Designing a nanobody against archaeal ribosomal protein eL20

The surface this nanobody covers on archaeal eL20, a protein of the large ribosomal subunit, is a patch of beta strands flanked by helices. The binder's CDR2 loop lies across the strands, while CDR3 runs alongside one of them and reaches a neighbouring helix. All structures and outcomes here are computed, and none has been tested by experiment.

Target sequence: MGVKGDKMKVYRIAGLYSPKGKKWYKFSKDVVADDESAAIEKVYSIIGSKYGIKRRLVDIKAIQEIKPEESNDPMVKYLTSGGNE

Starting nanobody: QVQLQESGGGLVQAGGSLTLSCAVSGLSPDNIANGWFRQAPGKEREFVAAIVVSVDMTYYTDSVKGRFTISRDNAKNTVFLQMNSLKPEDTAVYYCAAVRLRGIVRVGRPSSYDYWGQGTQVTVSS

Predicted complex (target, then binder):
Amino acid sequence: MGVKGDKMKVYRIAGLYSPKGKKWYKFSKDVVADDESAAIEKVYSIIGSKYGIKRRLVDIKAIQEIKPEESNDPMVKYLTSGGNE
Amino acid sequence: QVQLQESGGGLVQAGGSLTLSCAVSGLSPDNIANGWFRQAPGKEREFVAAIVVSVDMTYYTDSVKGRFTISRDNAKNTVFLQMNSLKPEDTAVYYCAAVRLRGIVRVGRPSSYDYWGQGTQVTVSS
Repeated sequence: MGVKGDKMKVYRIAGLYSPKGKKWYKFSKDVVADDESAAIEKVYSIIGSKYGIKRRLVDIKAIQEIKPEESNDPMVKYLTSGGNE
Repeated sequence: QVQLQESGGGLVQAGGSLTLSCAVSGLSPDNIANGWFRQAPGKEREFVAAIVVSVDMTYYTDSVKGRFTISRDNAKNTVFLQMNSLKPEDTAVYYCAAVRLRGIVRVGRPSSYDYWGQGTQVTVSS
């Protein structure tokens, strides 16, 4: 039952989303994930769920691994500071 | 034809400041990413900073955070790197890079960028 939360990777993802297919809004989201592909999928899910929109209305533009200390996201802080489940 | 032209390098004492510029021609200023990378003798080219224009997001390598600022003048399609509190470890050739955003860009990877300048030397003396 290995828990790796202390050393999990953190990714900062930025992109655009469009709730009604007309105007596009900027977003930035920090997520904990094992790799870039997993991080990208998490962000599609988070943004899609938050705004109730389909994946095609989320346009991810950039990703970079960051140090956990750089993130102010409460879930990132929880997961990376020993708040493992 | 896409061209990137760096300027502003030079010799500066530790603790000093320097501003690098990179004029970008042949690329539309919308929907691009710009990066700064540096290479010291005997080392691999390393990421310094990036700006992703469409989302107005900036990224920095840890060792320059709080000291360096990347910015753009979109009307002139020019990217800047303001370098403050310079250290001898910052000595390197600094390269400007650019890419059109067709997919997700991994901003810290040199392979993400299609266009590169020739580089400008920054030397920080103690």

Residues are numbered sequentially along each chain, without an antibody numbering scheme. Every change is made to the binder, starting from the best design so far, called the parent.

Design 1. V55W, G103Q and G108S come together. In CDR2, V55 rests on target A14, G15, L16 and K61; in CDR3, G103 grazes target K61 and the G108 backbone hydrogen-bonds to target Q64. Versus the parent, this design is predicted to bind about equally well, so the parent stays. W55 adds contact with target K26 and hydrogen bonds to the backbone of target G15 and F27, and S108 bonds further to Q64. These extra contacts bring no evident net gain.

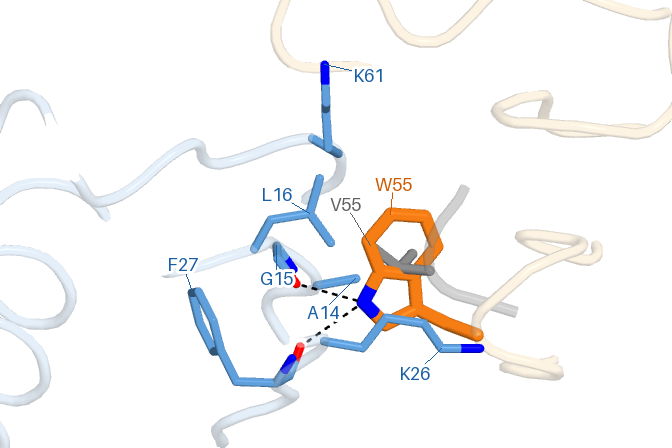
V55W beside target A14, G15, L16, K26, F27 and K61, with the old side chain gray, the new one orange and target residues blue. In every panel, a dashed line is a polar contact in that particular model; the text goes by what most predictions agree on, which may be fewer bonds.

Design 2. G103F, I104K and R109Y all fall in CDR3. I104 nestles against target I40, I60, A62 and I63, and R109 forms a salt bridge with target E36. Introduce these changes and what you get is a predicted decline in binding. K104 loses A62 and I63, Y109 makes no lasting contact, and F103 only brushes target K61. A charge on a hydrophobic patch is a plausible cost, though it is not isolated here.

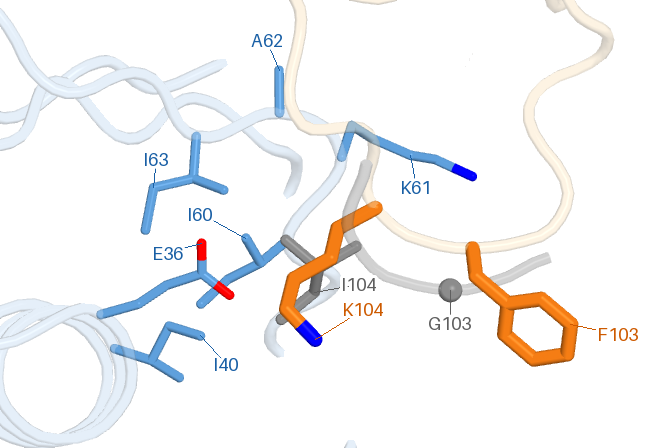
I104K and G103F with target E36, I40, I60, K61, A62 and I63.

Design 3. R109Y alone replaces the arginine paired with target E36. Following this change, the modelled complex is about equally stable, and the parent stays. Y109 has no steady partner, so the salt bridge seems dispensable, perhaps because binder R106 also pairs with E36.

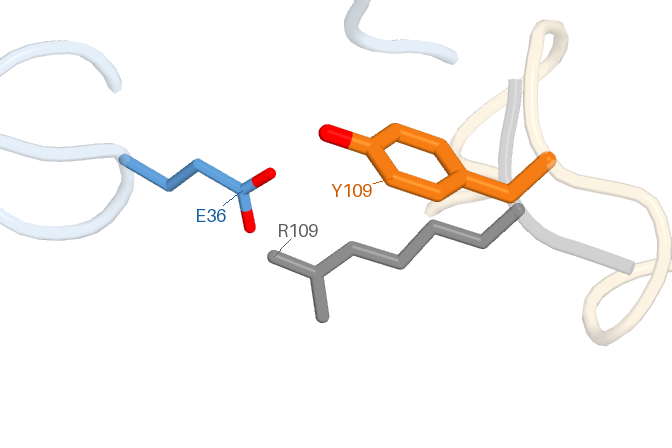
R109Y with target E36.

Design 4. V55L lengthens the side chain lying on target A14, G15, L16 and K61. Predicted binding is about the same as the parent's, and the change is not kept. L55 retains those contacts and gains a backbone hydrogen bond to target K26, while binder G108 loses its bond to target Q64. The site appears to accept hydrophobic residues of different sizes.

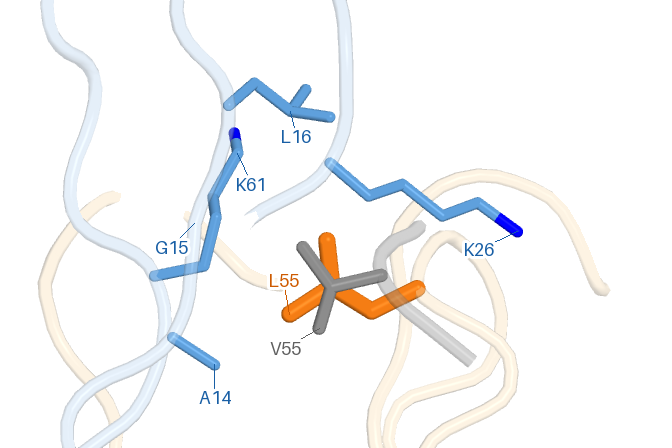
V55L with target A14, G15, L16, K26 and K61.

Design 5. M57A shortens a CDR2 side chain that spans target R12, A14 and S28. What you get is no real shift in predicted binding, so methionine stays. A57 merely skims A14, suggesting that the methionine's contacts contribute little.

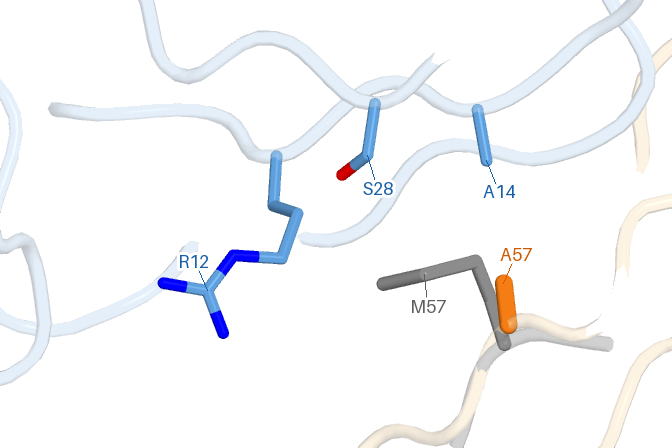
M57A with target R12, A14 and S28.

Design 6. L101F, I104T and G108H alter CDR3, where L101 grazes target K61, I104 covers the hydrophobic patch around target I60, and G108 bonds to target Q64. Following these changes, the modelled complex is far less stable. F101 leans on K61, T104 hydrogen-bonds to the I60 backbone but loses target I40, and H108 loses the Q64 bond. Binder V55 and M57 also shed contacts, so the disturbance may spread beyond CDR3.

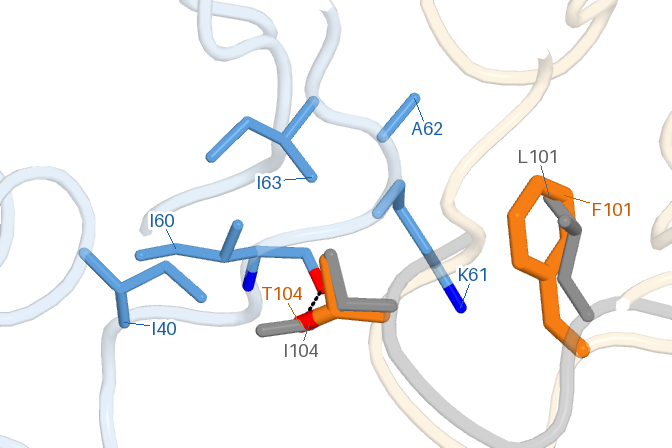
I104T and L101F with target I40, I60, K61, A62 and I63.

Design 7. I104V trims one carbon from the residue touching target I40, I60, A62 and I63. Versus the parent, it is expected to bind about equally well, and isoleucine stays. Valine reaches the same partners, probably because it is likewise branched and nonpolar.

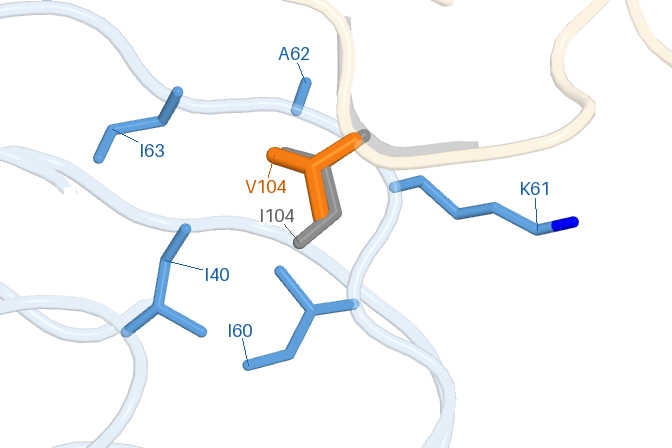
I104V with target I40, I60, K61, A62 and I63.

Design 8. N31E, V55D and I104M touch every CDR. N31 in CDR1 brushes target K61, while V55 and I104 sit on their largely nonpolar patches. Introduce these changes and predicted binding declines. E31 has no stable contact, D55 leaves its patch and only grazes target K26, and binder K65 loses a salt bridge to target E70. M104 keeps the isoleucine's partners, which makes the charge at 55 a likely but unproven cause.

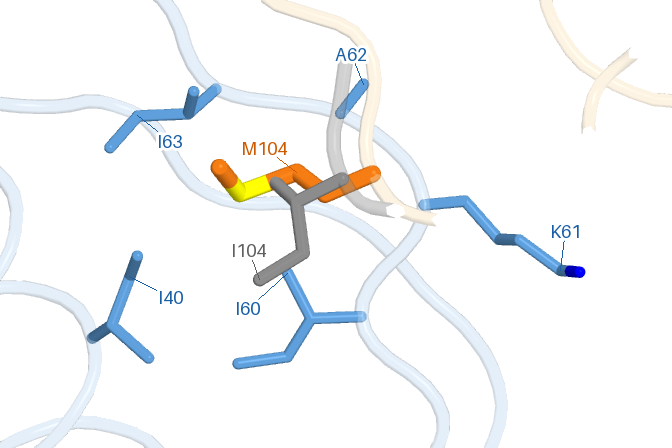
I104M with target I40, I60, K61, A62 and I63.

Design 9. L101Y, I104Q and V107Y replace the leucine near target K61, the isoleucine on the I40 patch, and a valine that contacts target Q64 and pairs backbone to backbone with target I63. The complex is predicted to be far less stable. No reliable binding position emerges, so contacts cannot explain the result. Polarity at 104 or bulk at 107 could each contribute.

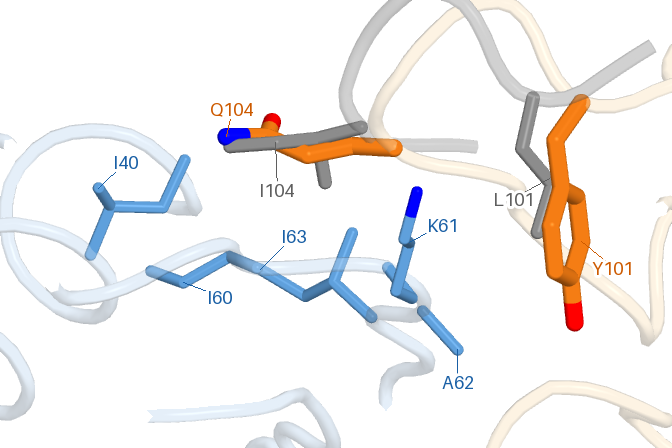
I104Q and L101Y with target I40, I60, K61, A62 and I63.

Design 10. V55I, I104T and V105E alter the residues on the target's L16 and I40 patches, plus a valine whose backbone pairs with target K61 and I63. Versus the parent, predicted binding is far worse. The binder cannot be placed with confidence, and the only hint is the return of threonine at 104.

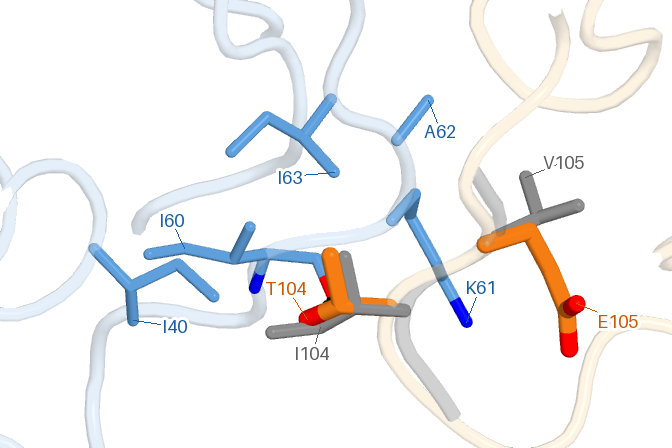
I104T and V105E with target I40, I60, K61, A62 and I63.

Design 11. I104N alone puts an amide against target I40, I60, A62 and I63. What you get is a decline in predicted binding. N104 retains only I40. Asparagine is close to valine in size, so polarity is the likelier problem: an amide gives up hydrogen bonds to water, and nonpolar side chains offer none in return.

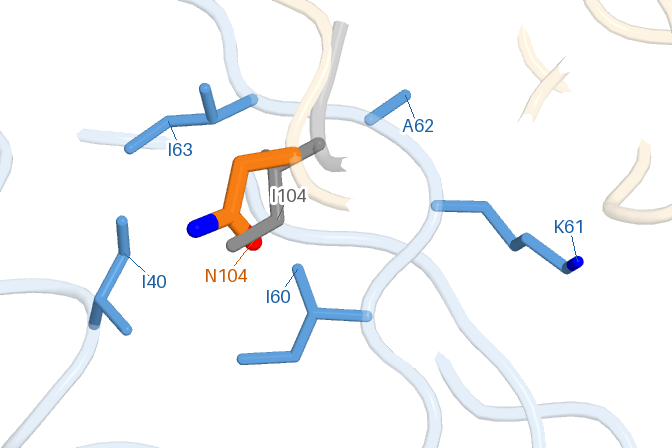
I104N with target I40, I60, K61, A62 and I63.

Design 12. R106L replaces a CDR3 arginine that lies against target E36 and I63 and forms a salt bridge with E36. Following this change, the modelled complex is less stable. L106 touches both residues, but the salt bridge is gone, as is binder G108's bond to target Q64. That bond also vanishes in design 4 without evident cost, so the lost charge pair is the better explanation.

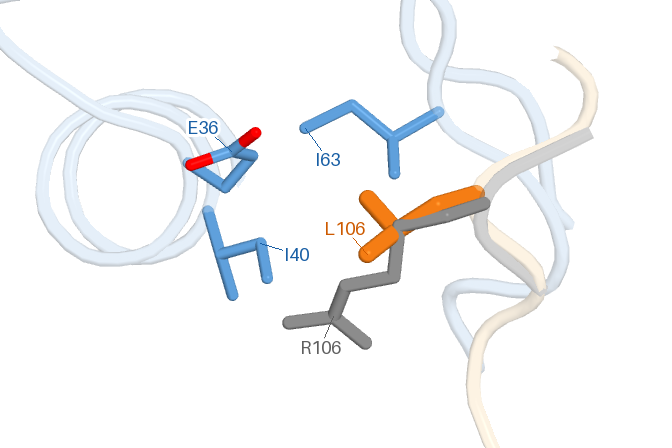
R106L with target E36, I40 and I63.

Design 13. L101F, I104N and R109F put aromatic rings at the positions near target K61 and E36, and an amide on the I40 patch. Versus the parent, this design is predicted to bind far worse, with no dependable docked structure. I104N is unfavorable alone, and the other changes may deepen the loss.

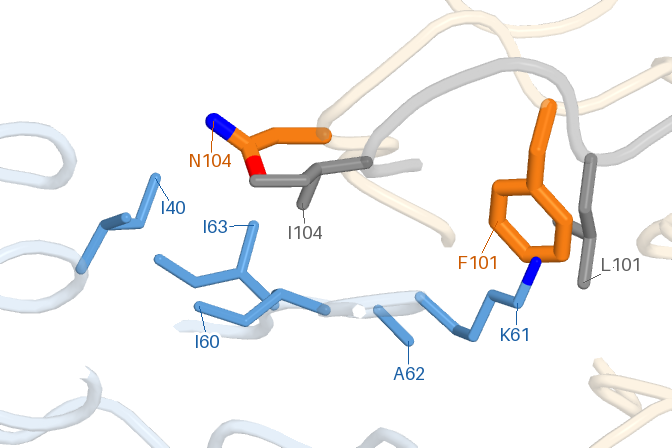
I104N and L101F with target I40, I60, K61, A62 and I63.

Design 14. S54V changes a CDR2 serine in glancing contact with target L16, K26 and K61. Introduce it and what you get is an improvement in predicted binding, making this the new parent. V54 still only brushes L16 and K26, while binder Y59 gains a hydrogen bond to target E70. The local contacts explain little; a branched side chain may help set the loop's shape.

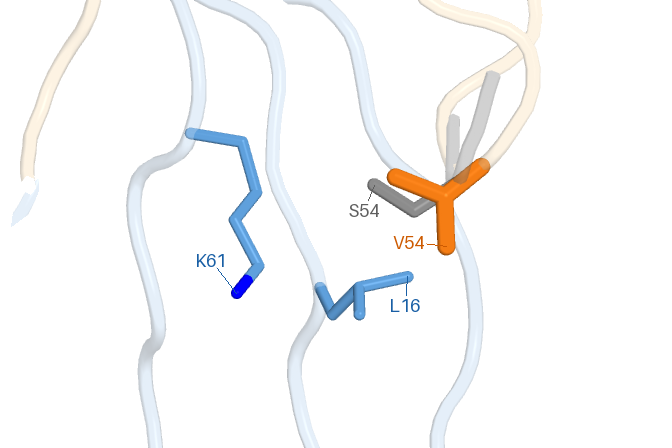
S54V with target L16 and K61.

Design 15. V99G, I104T and R109Y are made on the S54V parent. V99 in CDR3 has no steady target contact, I104 covers the I40 patch, and R109 pairs with target E36. The modelled complex is far less stable. T104 keeps its neighbours and bonds to the target I60 backbone, but the R109 salt bridge and the Y59 bond to target E70 disappear. Since R109Y is tolerated in design 3, a polar group at 104 or a glycine-loosened loop seems more likely responsible.

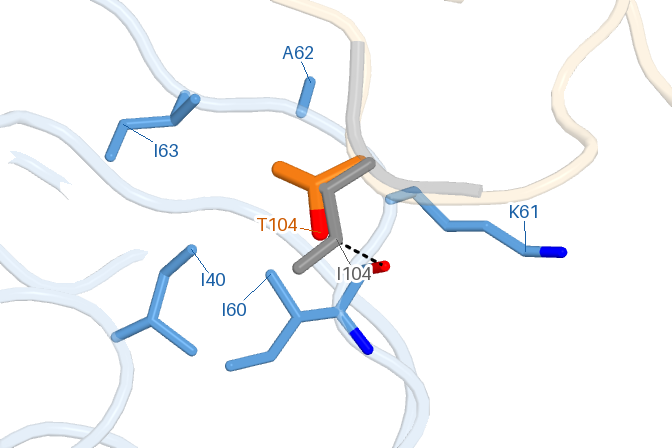
I104T with target I40, I60, K61, A62 and I63.

Design 16. D56K reverses the charge of a CDR2 residue that, in this parent, touches target K26 and forms a salt bridge with it. Versus the parent, predicted binding is worse. K56 still touches K26, but attraction has presumably become repulsion.

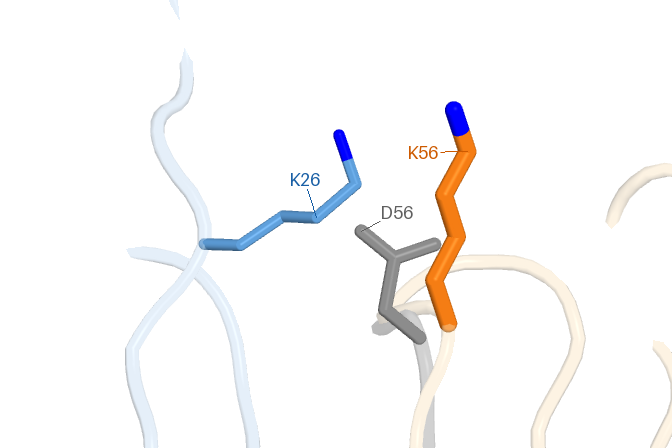
D56K with target K26.

Design 17. V53P, M57I and R102S are combined. V53 in CDR2 grazes target K26, M57 now contacts target A14 and A62, and R102 in CDR3 has no lasting partner. Predicted binding improves, and all these changes are kept. I57 rests on target R12 and A14, while P53 and S102 make no steady contact. Binder Y59 trades target I66 and E70 for A62 and R12, hydrogen-bonding to the R12 backbone, and D56 loses its salt bridge. CDR2 may be seated better, but no single change can take the credit.

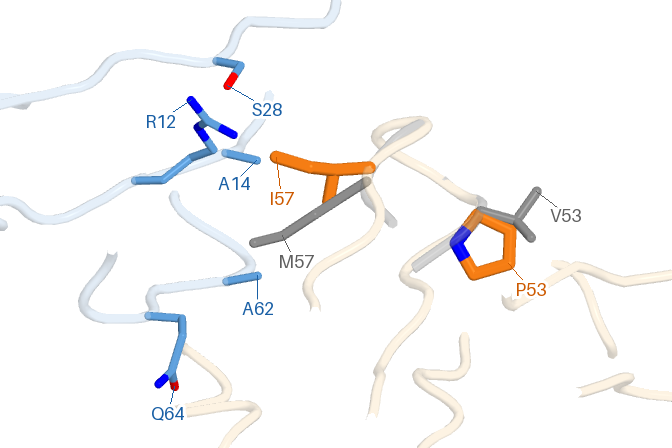
M57I and V53P with target R12, A14, S28, A62 and Q64.

Design 17 is the best overall. It carries V53P, S54V, M57I and R102S, and is predicted to bind far better than the start, with a confidently modelled interface.

Final nanobody: QVQLQESGGGLVQAGGSLTLSCAVSGLSPDNIANGWFRQAPGKEREFVAAIVPVVDITYYTDSVKGRFTISRDNAKNTVFLQMNSLKPEDTAVYYCAAVRLSGIVRVGRPSSYDYWGQGTQVTVSS

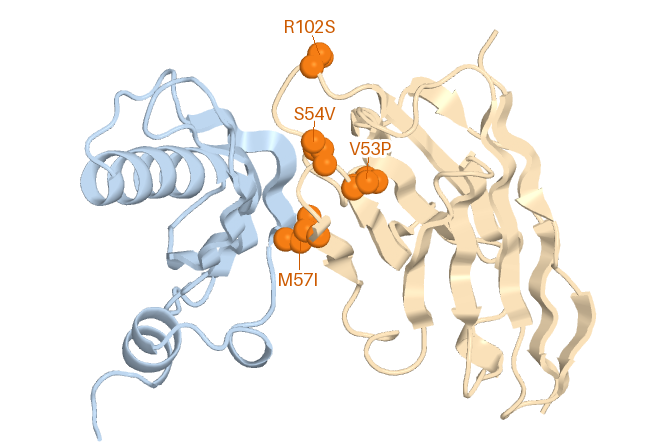
The final complex, with the target pale blue, the binder pale orange and side chains that differ from the start as orange spheres.

In CDR3, the predictions favor isoleucine or valine at binder position 104, against target I40, I60, A62 and I63. They also favor arginine at 106 to pair with target E36, whereas R109 is replaceable. The best design keeps the backbone pairing of binder V105 and V107 with the target strand at K61 and I63.

In CDR2, the predictions favor valine at 54 and a hydrophobic residue at 55, over target A14, G15 and L16. Aspartate is preferred to lysine at 56, even though its salt bridge does not persist. Proline at 53 and isoleucine at 57, with Y59 against target R12, are supported only as a package that includes S102. Above all, the predictions argue against a polar or charged side chain at 104, losing the charge at 106, and placing a positive charge beside target K26.